User: The target is a DUF4136 domain-containing protein from Bacteroidota.

Target sequence: MIFKKRARWLISITQFIACGLIAGCGTLGAIGDGIYFSTSKKKLEIAIDSLYSNHPEYKIPAKWNKYNDWSKAGYDFLESRIFYFKSDPEEMYYITFIGDSVALADTSKIAIGIRAVFNEKNITGKWWLAADDLKSKDKERIEKRFDDEIISKLELYTKKKASKKSL

Starting minibinder: MKKKMTAREIYEEFRKEVLEFLEEFKKSGKTIEESEEEFDEAYEKLKNDIVKKFKESGLDISMAYLIVGLLVAEVREELEKFLKKQ

Folding the sequences together gives this model.
């Protein structure tokens, strides 16, 4: 029974391809996916504050302040943070908390996701948007650096392991 | 004459549409595999409609896809929750 074997195999895979709107799986990738902590938004915010306090090199440098134009573009309604990386390449990542007011108030879990990347190659001063502008190699590199340098520290400060699965 | 909308108002409007689409999917009893075409069509429509609203509102259309990414992330969350309950 070819159909039954295929269906059983596909059931095992659906958890890995359950990205929103299937057409976006190959183009949106894991960079836009939620990264979940089993803690509250407030506790994760405190962990991010601790990260900046202990590692001020992740703060936006003065030379790049002019590229932080999200408020001017009308995005103040998003709860966001920016992490700067000095080299290899020099970049900054715009991340947001994920969810509506009910999800953000849930003290048992919170998610963040990378929405945009500003790179030293941005001659026009425009952010690369995670949903559209990033190639798969860039997505993989960006996700790995975020995991290695930021998520790992947030795991230490919250004492919770991050997950890419909704909790 | 069409009213100009802020990025927040556009996000909230299309969030309602996306959640309605997702509720219809949940009620259908179909698998994600059986609904691939519907999801692909909804995604393309969402992108086009959001870009159109940005243009009509005089907003920087290069930033429209930030809203798309937010909505896609929310759909993925809701799909994962739904699939776990099955």
């Amino acid at each position: 029974m070819i159909f039954k074997k295929r269906a059983r195999w596909l059931i095992s895979i659906t958890q890995f391809i359950a990205c929103g709107l299937i057409a976006g799986c190959g183009t949106l990738g894991a960079i836009g996916d939620g990264i979940y902590f089993s803690t509250s938004k407030k506790k994760l915010e405190i962990a991010i504050d601790s990260l900046y306090s202990n590692h001020p090199e992740y703060k936006i440098p003065a030379k790049w302040n002019k590229y932080n134009d999200w408020s001017k573009a009308g995005y103040d309604f998003l709860e966001s943070r920016i992490f700067y990386f000095k080299s290899d390449p020099e970049e900054m990542y715009y991340i947001t908390f994920i969810g509506d007011s009910v999800a953000l108030a849930d003290t048992s879990k919170i998610a963040i996701g990378i929405r945009a990347v500003f790179n030293e190659k941005n001659i026009t001063g425009k952010w690369w948007l995670a949903a559209d502008d990033l190639k798969s190699k860039d997505k993989e590199r960006i996700e790995k650096r975020f995991d290695d340098e930021i998520i790992s520290k947030l795991e230490l400060y919250t004492k919770k392991k991050a997950s890419k699965k909704s909790l | 004459m069409k009213k100009k909308m802020t990025a927040r108002e556009i996000y909230e409007e299309f969030r309602k549409e996306v959640l309605e689409f997702l509720e219809e999917f949940k009620k259908s009893g179909k698998t994600i595999e059986e609904s691939e075409e519907e999801f692909d069509e909804a995604y393309e429509k969402l992108k086009n409609d959001i870009v159109k609203k940005f243009k009509e509102s005089g907003l920087d259309i290069s930033m429209a896809y930030l809203i798309v990414g937010l909505l896609v992330a929310e759909v993925r969350e809701e799909l994962e929750k739904f699939l776990k309950k099955q």

Advisor: All structures and outcomes here are computed predictions, not measurements, and real binding may differ.

User: Would swapping the binder's glutamate 33 to histidine and leucine 66 to glutamate make a stronger or weaker candidate?

Advisor: Weaker, by prediction, so the starting sequence remains the working design. Binder Glu33 has no steady contact, but Leu66, on helix 3, rests against target Trp70, Tyr75, Tyr94 and Arg115. The candidate cannot be placed reliably on the target, plausibly because a charge suits that largely aromatic patch poorly.

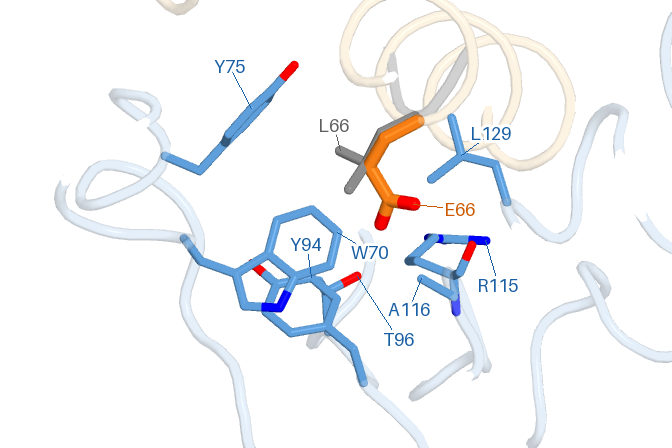
Leucine 66 to glutamate, overlaid on the earlier pose, with the old side chain gray, the new one orange and target residues including Trp70, Tyr75 and Tyr94 blue. These views use one predicted model apiece and draw its polar contacts as dashes; only those that persist from model to model count as bonds in the text.

User: Is a candidate with tyrosine 65 to asparagine and glutamate 77 to leucine worse at binding?

Advisor: No, they're predicted to be comparable, and neither swap is kept. On binder helix 3, Asn65 trades packing against target Ala131 and Asp132 for a hydrogen bond to Asp132. Leu77 still touches target Tyr36 but loses the hydrogen bond. Gains and losses may cancel.

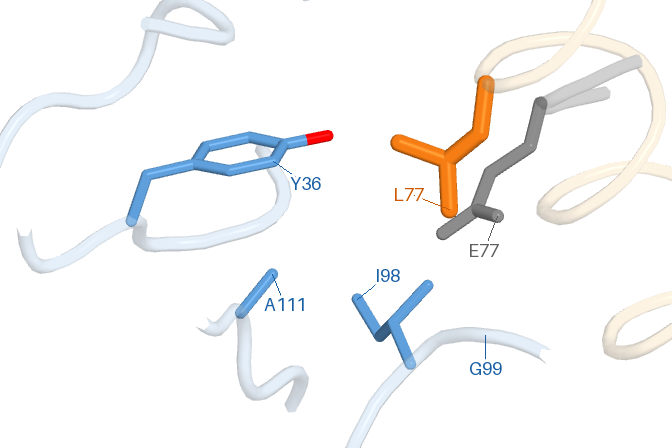
Glutamate 77 to leucine, with target Tyr36 and Ile98.

User: Would tyrosine 11 to phenylalanine and lysine 81 to arginine disrupt binding?

Advisor: No, they enhance predicted binding, and both carry forward. Either ring at position 11, on helix 1, meets target Phe77. On helix 3, Arg81 grazes target Asp100 and Ala103, where lysine had no steady partner. The binder shifts, and its Glu77 gains a salt bridge with target Lys109. Neither swap can be credited alone.

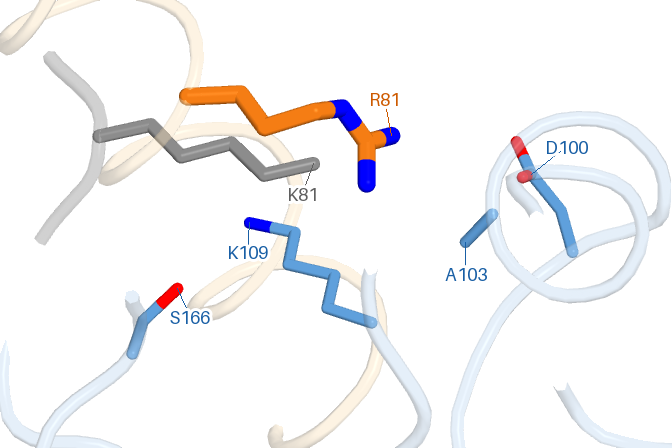
Lysine 81 to arginine, with target Asp100, Ala103 and Lys109.

User: True or false: with alanine 7 to proline and alanine 73 to serine, the candidate no longer binds as well as the working design.

Advisor: False; it is expected to bind better, and both swaps stay. On helix 1, Pro7 lies against target Gly74 and Tyr75, whereas alanine met Tyr75 and Phe77. On helix 3, Ser73 turns a faint contact with target Arg115 into a hydrogen bond. Either proline's rigid ring or serine's hydroxyl could be helping.

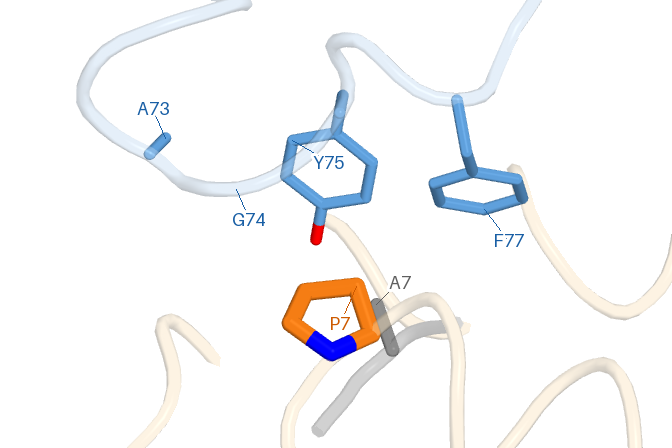
Alanine 7 to proline, with target Gly74, Tyr75 and Phe77.

User: Would proline 7 to leucine and valine 72 to aspartate give a stronger or weaker candidate?

Advisor: Much weaker, the prediction suggests, so both are dropped. Binder Leu7 keeps proline's partners and adds target Phe77, while Asp72, on helix 3, gives up valine's packing against target Leu28. The binder moves, and its Arg81 loses a salt bridge that the working design makes with target Asp100. Either swap could be responsible.

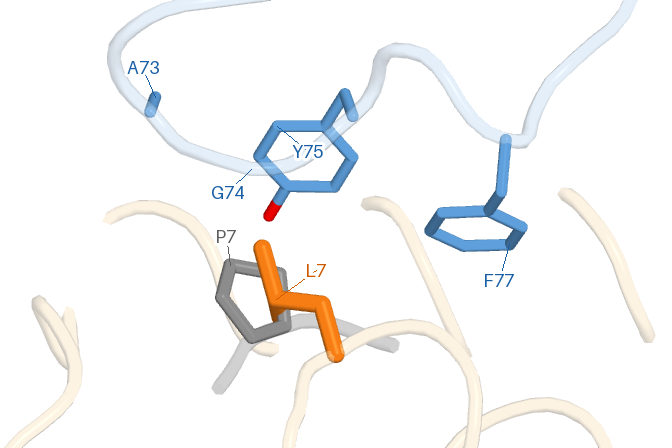
Proline 7 to leucine, with target Gly74, Tyr75 and Phe77.

User: Is binding worse with glutamate 33 to valine and arginine 76 to proline?

Advisor: No, modelled binding is comparable, and the working design stands. Neither position, on helices 2 and 3 respectively, holds a steady target contact before or after, which may explain the tolerance even though proline often distorts helices.

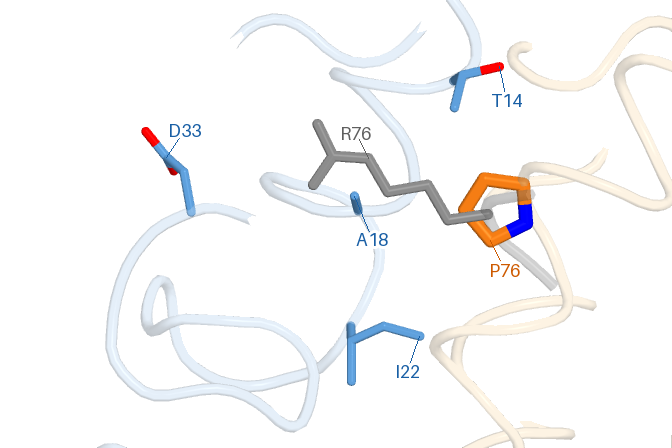
Arginine 76 to proline, with target Thr14, Ile22 and Asp33.

User: Would proline 7 to leucine and leucine 70 to lysine disrupt binding?

Advisor: Yes, predicted binding is severely disrupted, and neither is kept. In the working design, Pro7 meets target Gly74 and Tyr75, and Leu70, on helix 3, meets target Leu78. No dependable bound arrangement emerges for the candidate. Lysine's charge may be unwelcome beside that leucine and target Arg115, though losing proline could also matter.

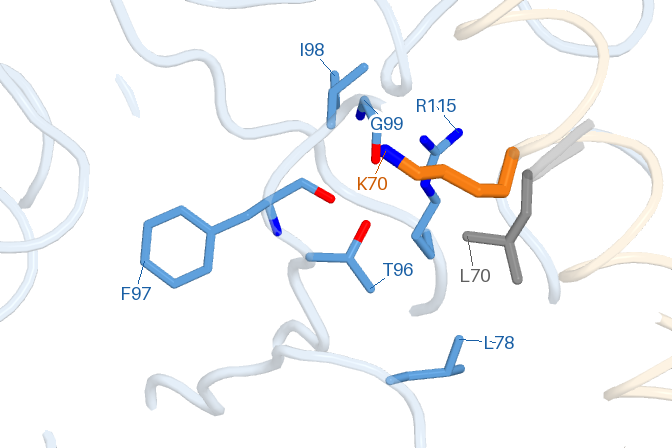
Leucine 70 to lysine, overlaid on the earlier pose, with target Leu78 and Arg115.

User: True or false: tyrosine 43 to alanine with glutamate 74 to asparagine weakens binding.

Advisor: True, it is predicted to bind far less well and is set aside. Position 43, on helix 2, has little target contact either way. On helix 3, Asn74 keeps glutamate's packing against target Gly99 and Asp100 and adds hydrogen bonding to their backbone. Binder Ile32 leaves target Ile17 as the pose changes, but the contacts don't explain so large a drop.

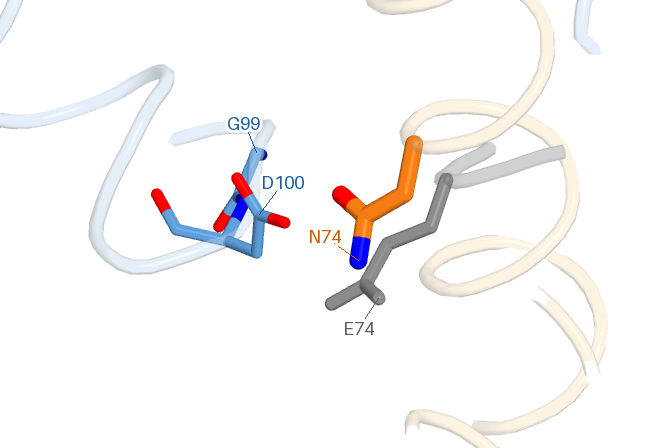
Glutamate 74 to asparagine, with target Gly99 and Asp100.

User: Is the candidate stronger or weaker with proline 7 to alanine and arginine 81 to lysine?

Advisor: Far weaker in the model, so proline and arginine stay. Binder Ala7 touches target Tyr75 but misses Gly74, and Lys81 loses the salt bridge to target Asp100. Lysine has the same charge, so arginine's longer reach may count, although this pair doesn't isolate it.

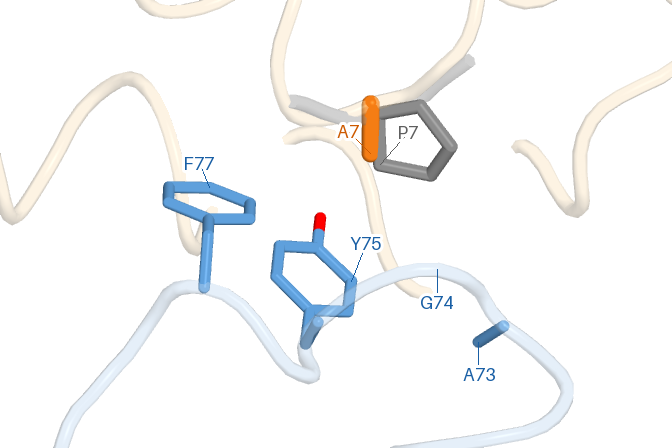
Proline 7 to alanine, with target Gly74 and Tyr75.

User: Is proline 7 to alanine with phenylalanine 21 to tyrosine worse than the working design?

Advisor: Yes, predicted binding is worse, and both are discarded. Position 21, on helix 1, has no steady target partner with either ring. Binder Ala7 trades target Gly74 for Phe77, and Arg81 loses its bridge to target Asp100 despite being unchanged. Proline may therefore help set how the whole binder sits.

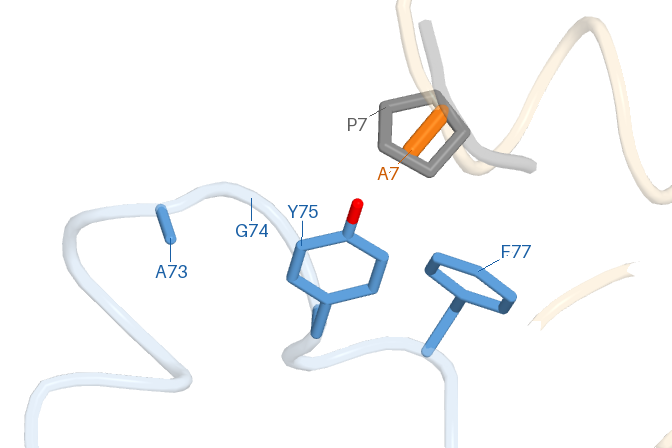
Proline 7 to alanine, with target Gly74, Tyr75 and Phe77.

User: Would leucine 66 to phenylalanine and leucine 70 to valine disrupt binding?

Advisor: No, computed binding improves, and both join the working design. Binder Phe66 keeps target Trp70, Arg115 and Leu129, exchanging Tyr75 for Leu78 and Tyr94. Val70 only brushes the target Leu78 that leucine leaned on. These positions are a helical turn apart, so the smaller valine may make room for a ring that suits the aromatic patch. The gain comes despite losing binder Arg81's bridge to target Asp100.

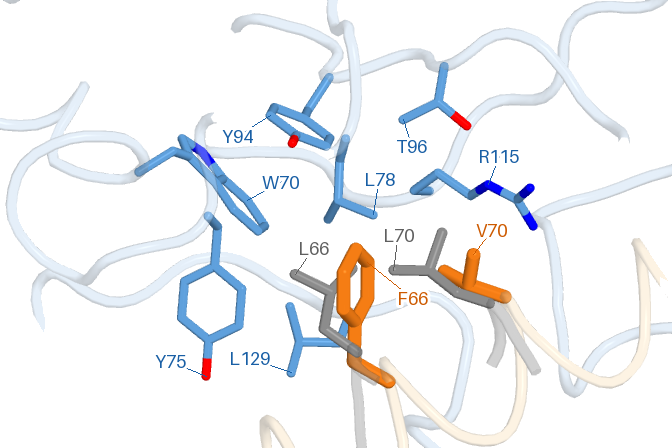
Leucine 66 to phenylalanine and leucine 70 to valine, with target Trp70, Leu78, Tyr94 and Arg115.

User: True or false: with phenylalanine 66 to aspartate and glutamate 78 to arginine, the candidate binds less well.

Advisor: True, by a large predicted margin, so neither stays. Binder Asp66 hydrogen-bonds to target Tyr94 but loses the ring's contacts with Leu78, Arg115 and Leu129. On helix 3, Arg78 replaces a like-charge encounter with target Asp100 by a salt bridge. That apparently cannot repay the lost hydrophobic packing.

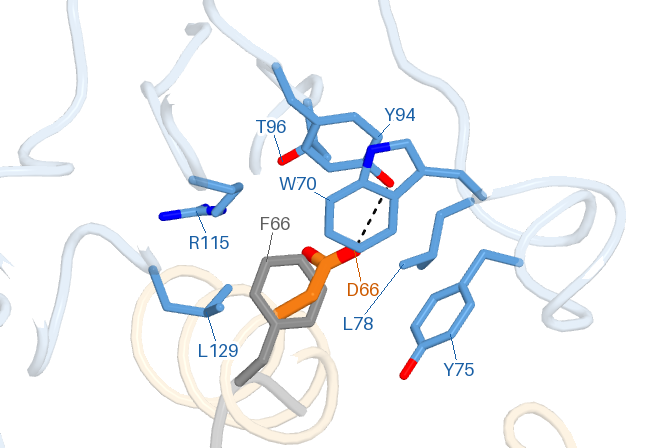
Phenylalanine 66 to aspartate, with target Trp70, Tyr94 and Arg115.

User: Would phenylalanine 39 to leucine and methionine 63 to asparagine make binding stronger or weaker?

Advisor: Much weaker, as modelled, and the working design is unchanged. On helix 2, Phe39 sits against target Leu21 and Ile22, while leucine hardly reaches the target. On helix 3, Asn63 hydrogen-bonds to target Tyr75 but loses methionine's contacts with Trp70 and Leu129. Both swaps remove nonpolar packing, a likely cost.

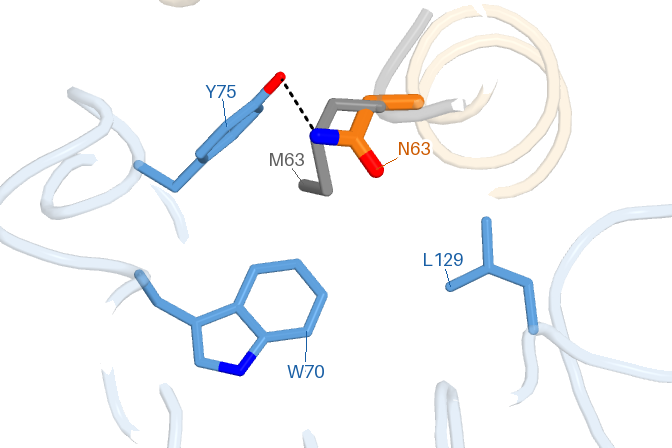
Methionine 63 to asparagine, with target Trp70, Tyr75 and Leu129.

User: Is a candidate with valine 70 to tryptophan and glutamate 74 to tyrosine worse at binding?

Advisor: Yes, far worse by prediction, so it is dropped. The binder's new Trp70 presses on target Gly99 and Arg115, where valine made only light contact, and Tyr74 adds a hydrogen bond to target Asp100. The extra bulk may push the binder out of place, since it shifts and its Leu79 leaves target Ile22.

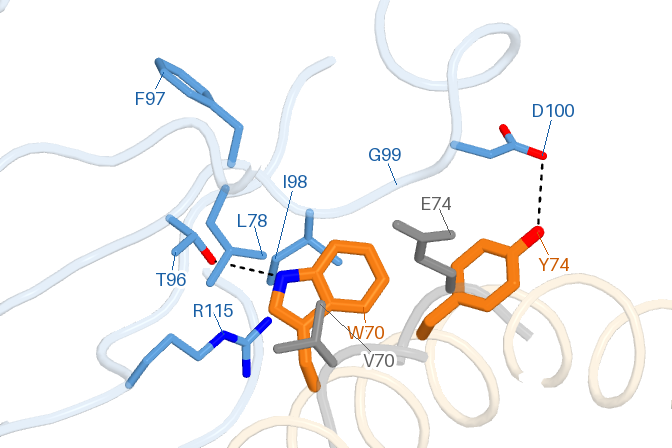
Valine 70 to tryptophan and glutamate 74 to tyrosine, with target Gly99, Asp100 and Arg115.

User: Would glutamate 36 to glutamine and phenylalanine 39 to valine disrupt binding?

Advisor: Yes, binding is expected to suffer, and neither carries forward. On helix 2, Gln36 gains contact with target Leu21, while Val39 keeps Leu21 but loses Ile22. Binder Ile32 and Tyr43 also lose contacts along that stretch, suggesting that the helix sits less snugly.

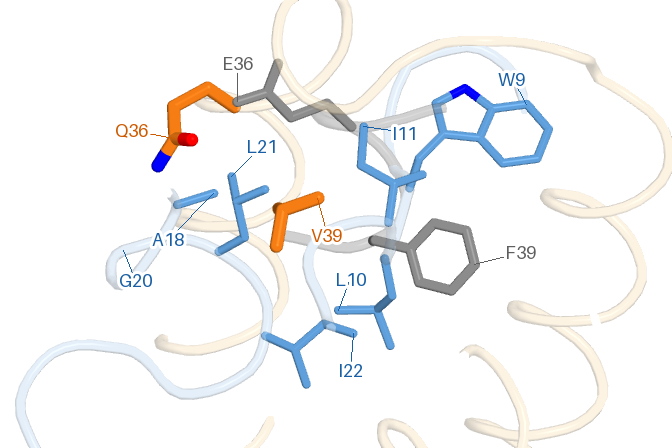
Phenylalanine 39 to valine and glutamate 36 to glutamine, with target Leu21 and Ile22.

User: True or false: with phenylalanine 11 to tyrosine and valine 70 to glutamate, binding falls short of the working design.

Advisor: True, predicted binding falls far short, so both are dropped. Binder Tyr11 still meets target Phe77. Glu70 forms a salt bridge with target Arg115, which valine only skimmed, but binder Ser73 loses its hydrogen bond to that arginine. This exchange, with a charge set against target Leu78, may cost more than it returns.

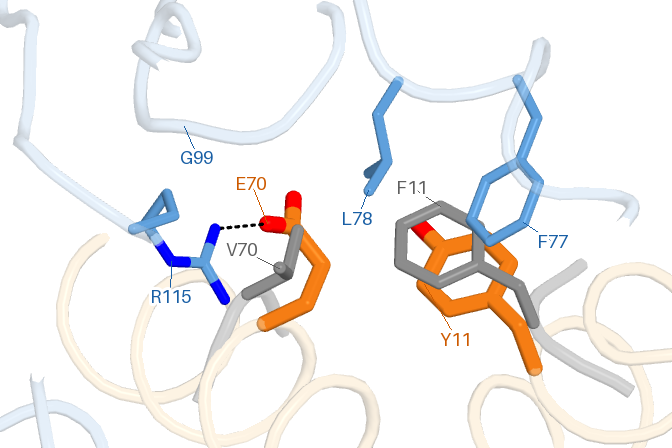
Valine 70 to glutamate and phenylalanine 11 to tyrosine, with target Phe77, Leu78 and Arg115.

User: Would arginine 15 to glutamate and valine 72 to aspartate make a stronger or weaker candidate?

Advisor: Stronger, the prediction suggests, and both are adopted. Position 15, on helix 1, only grazes target Asp100 either way. Binder Asp72 gives up target Leu21 for faint contact with Leu28 and Gly29. These contacts don't explain the gain, but repositioning might: binder Leu19 reaches target Asp100 and binder Tyr43 reaches target Trp9, although Phe39 loses its packing. The earlier drop with Asp72 thus may reflect the accompanying Leu7 or the different surrounding sequence.

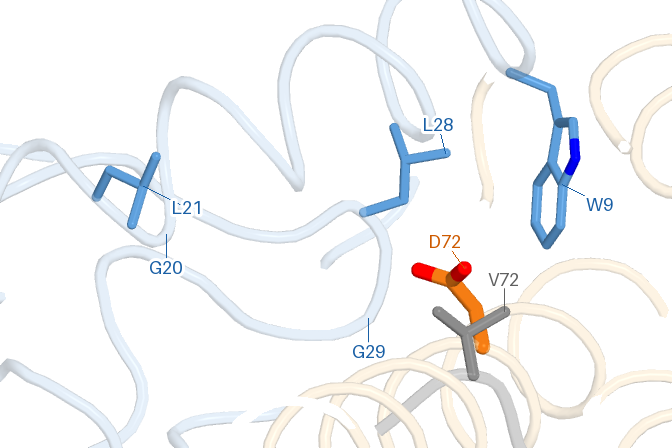
Valine 72 to aspartate, with target Leu21, Leu28 and Gly29.

User: Is binding worse with phenylalanine 54 to tyrosine and phenylalanine 66 to isoleucine?

Advisor: Yes, far worse as computed, so neither is kept. On helix 2, Tyr54 firms up a faint contact with target Tyr75, while binder Ile67 loses that partner. Ile66 retains most of phenylalanine's contacts but misses target Leu78. A branched side chain may fill this patch less well than a flat ring.

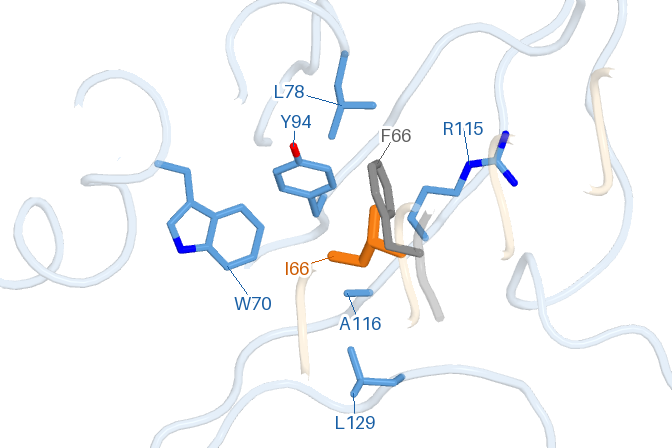
Phenylalanine 66 to isoleucine, with the old binder overlaid on the new pose beside target Trp70, Leu78 and Tyr94.

User: Which design comes out best overall?

Advisor: The working design with Pro7, Phe11, Glu15, Phe66, Val70, Asp72, Ser73 and Arg81, which is predicted to bind far better than the start.

Final sequence: MKKKMTPREIFEEFEKEVLEFLEEFKKSGKTIEESEEEFDEAYEKLKNDIVKKFKESGLDISMAYFIVGVLDSEVREELERFLKKQ

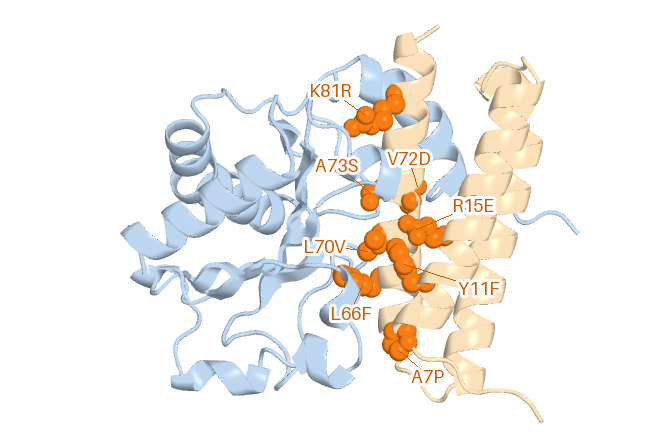
The whole final complex, with the target pale blue, the binder pale orange and side chains that differ from the start as orange spheres.

User: What does this target want from a binder?

Advisor: The predictions favor a hydrophobic center on helix 3, with Phe66 against target Trp70, Leu78, Tyr94, Arg115 and Leu129, flanked by binder Met63, Ile67 and a modest nonpolar residue such as Val70. On helix 1, they favor Pro7 against target Gly74 and Tyr75, and Phe11 against target Phe77. Helix 2 adds packing from Ile32 and Tyr43 onto target Ile17 and Trp9.

Polar contacts lie farther along helix 3. Binder Ser73 hydrogen-bonds to target Arg115 and Glu77 to target Tyr36, while Glu74 rests against target Gly99 and Asp100, and Arg81 ends up in a salt bridge with target Asp106.

Because the swaps come in pairs, each single-position preference is an inference. Still, the predictions argue against charge at binder positions 66 or 70, great bulk at 70, smaller side chains at 39 or 63, and replacing Pro7 or Phe66. They favor preserving the central packing over trading it for an extra hydrogen bond or salt bridge.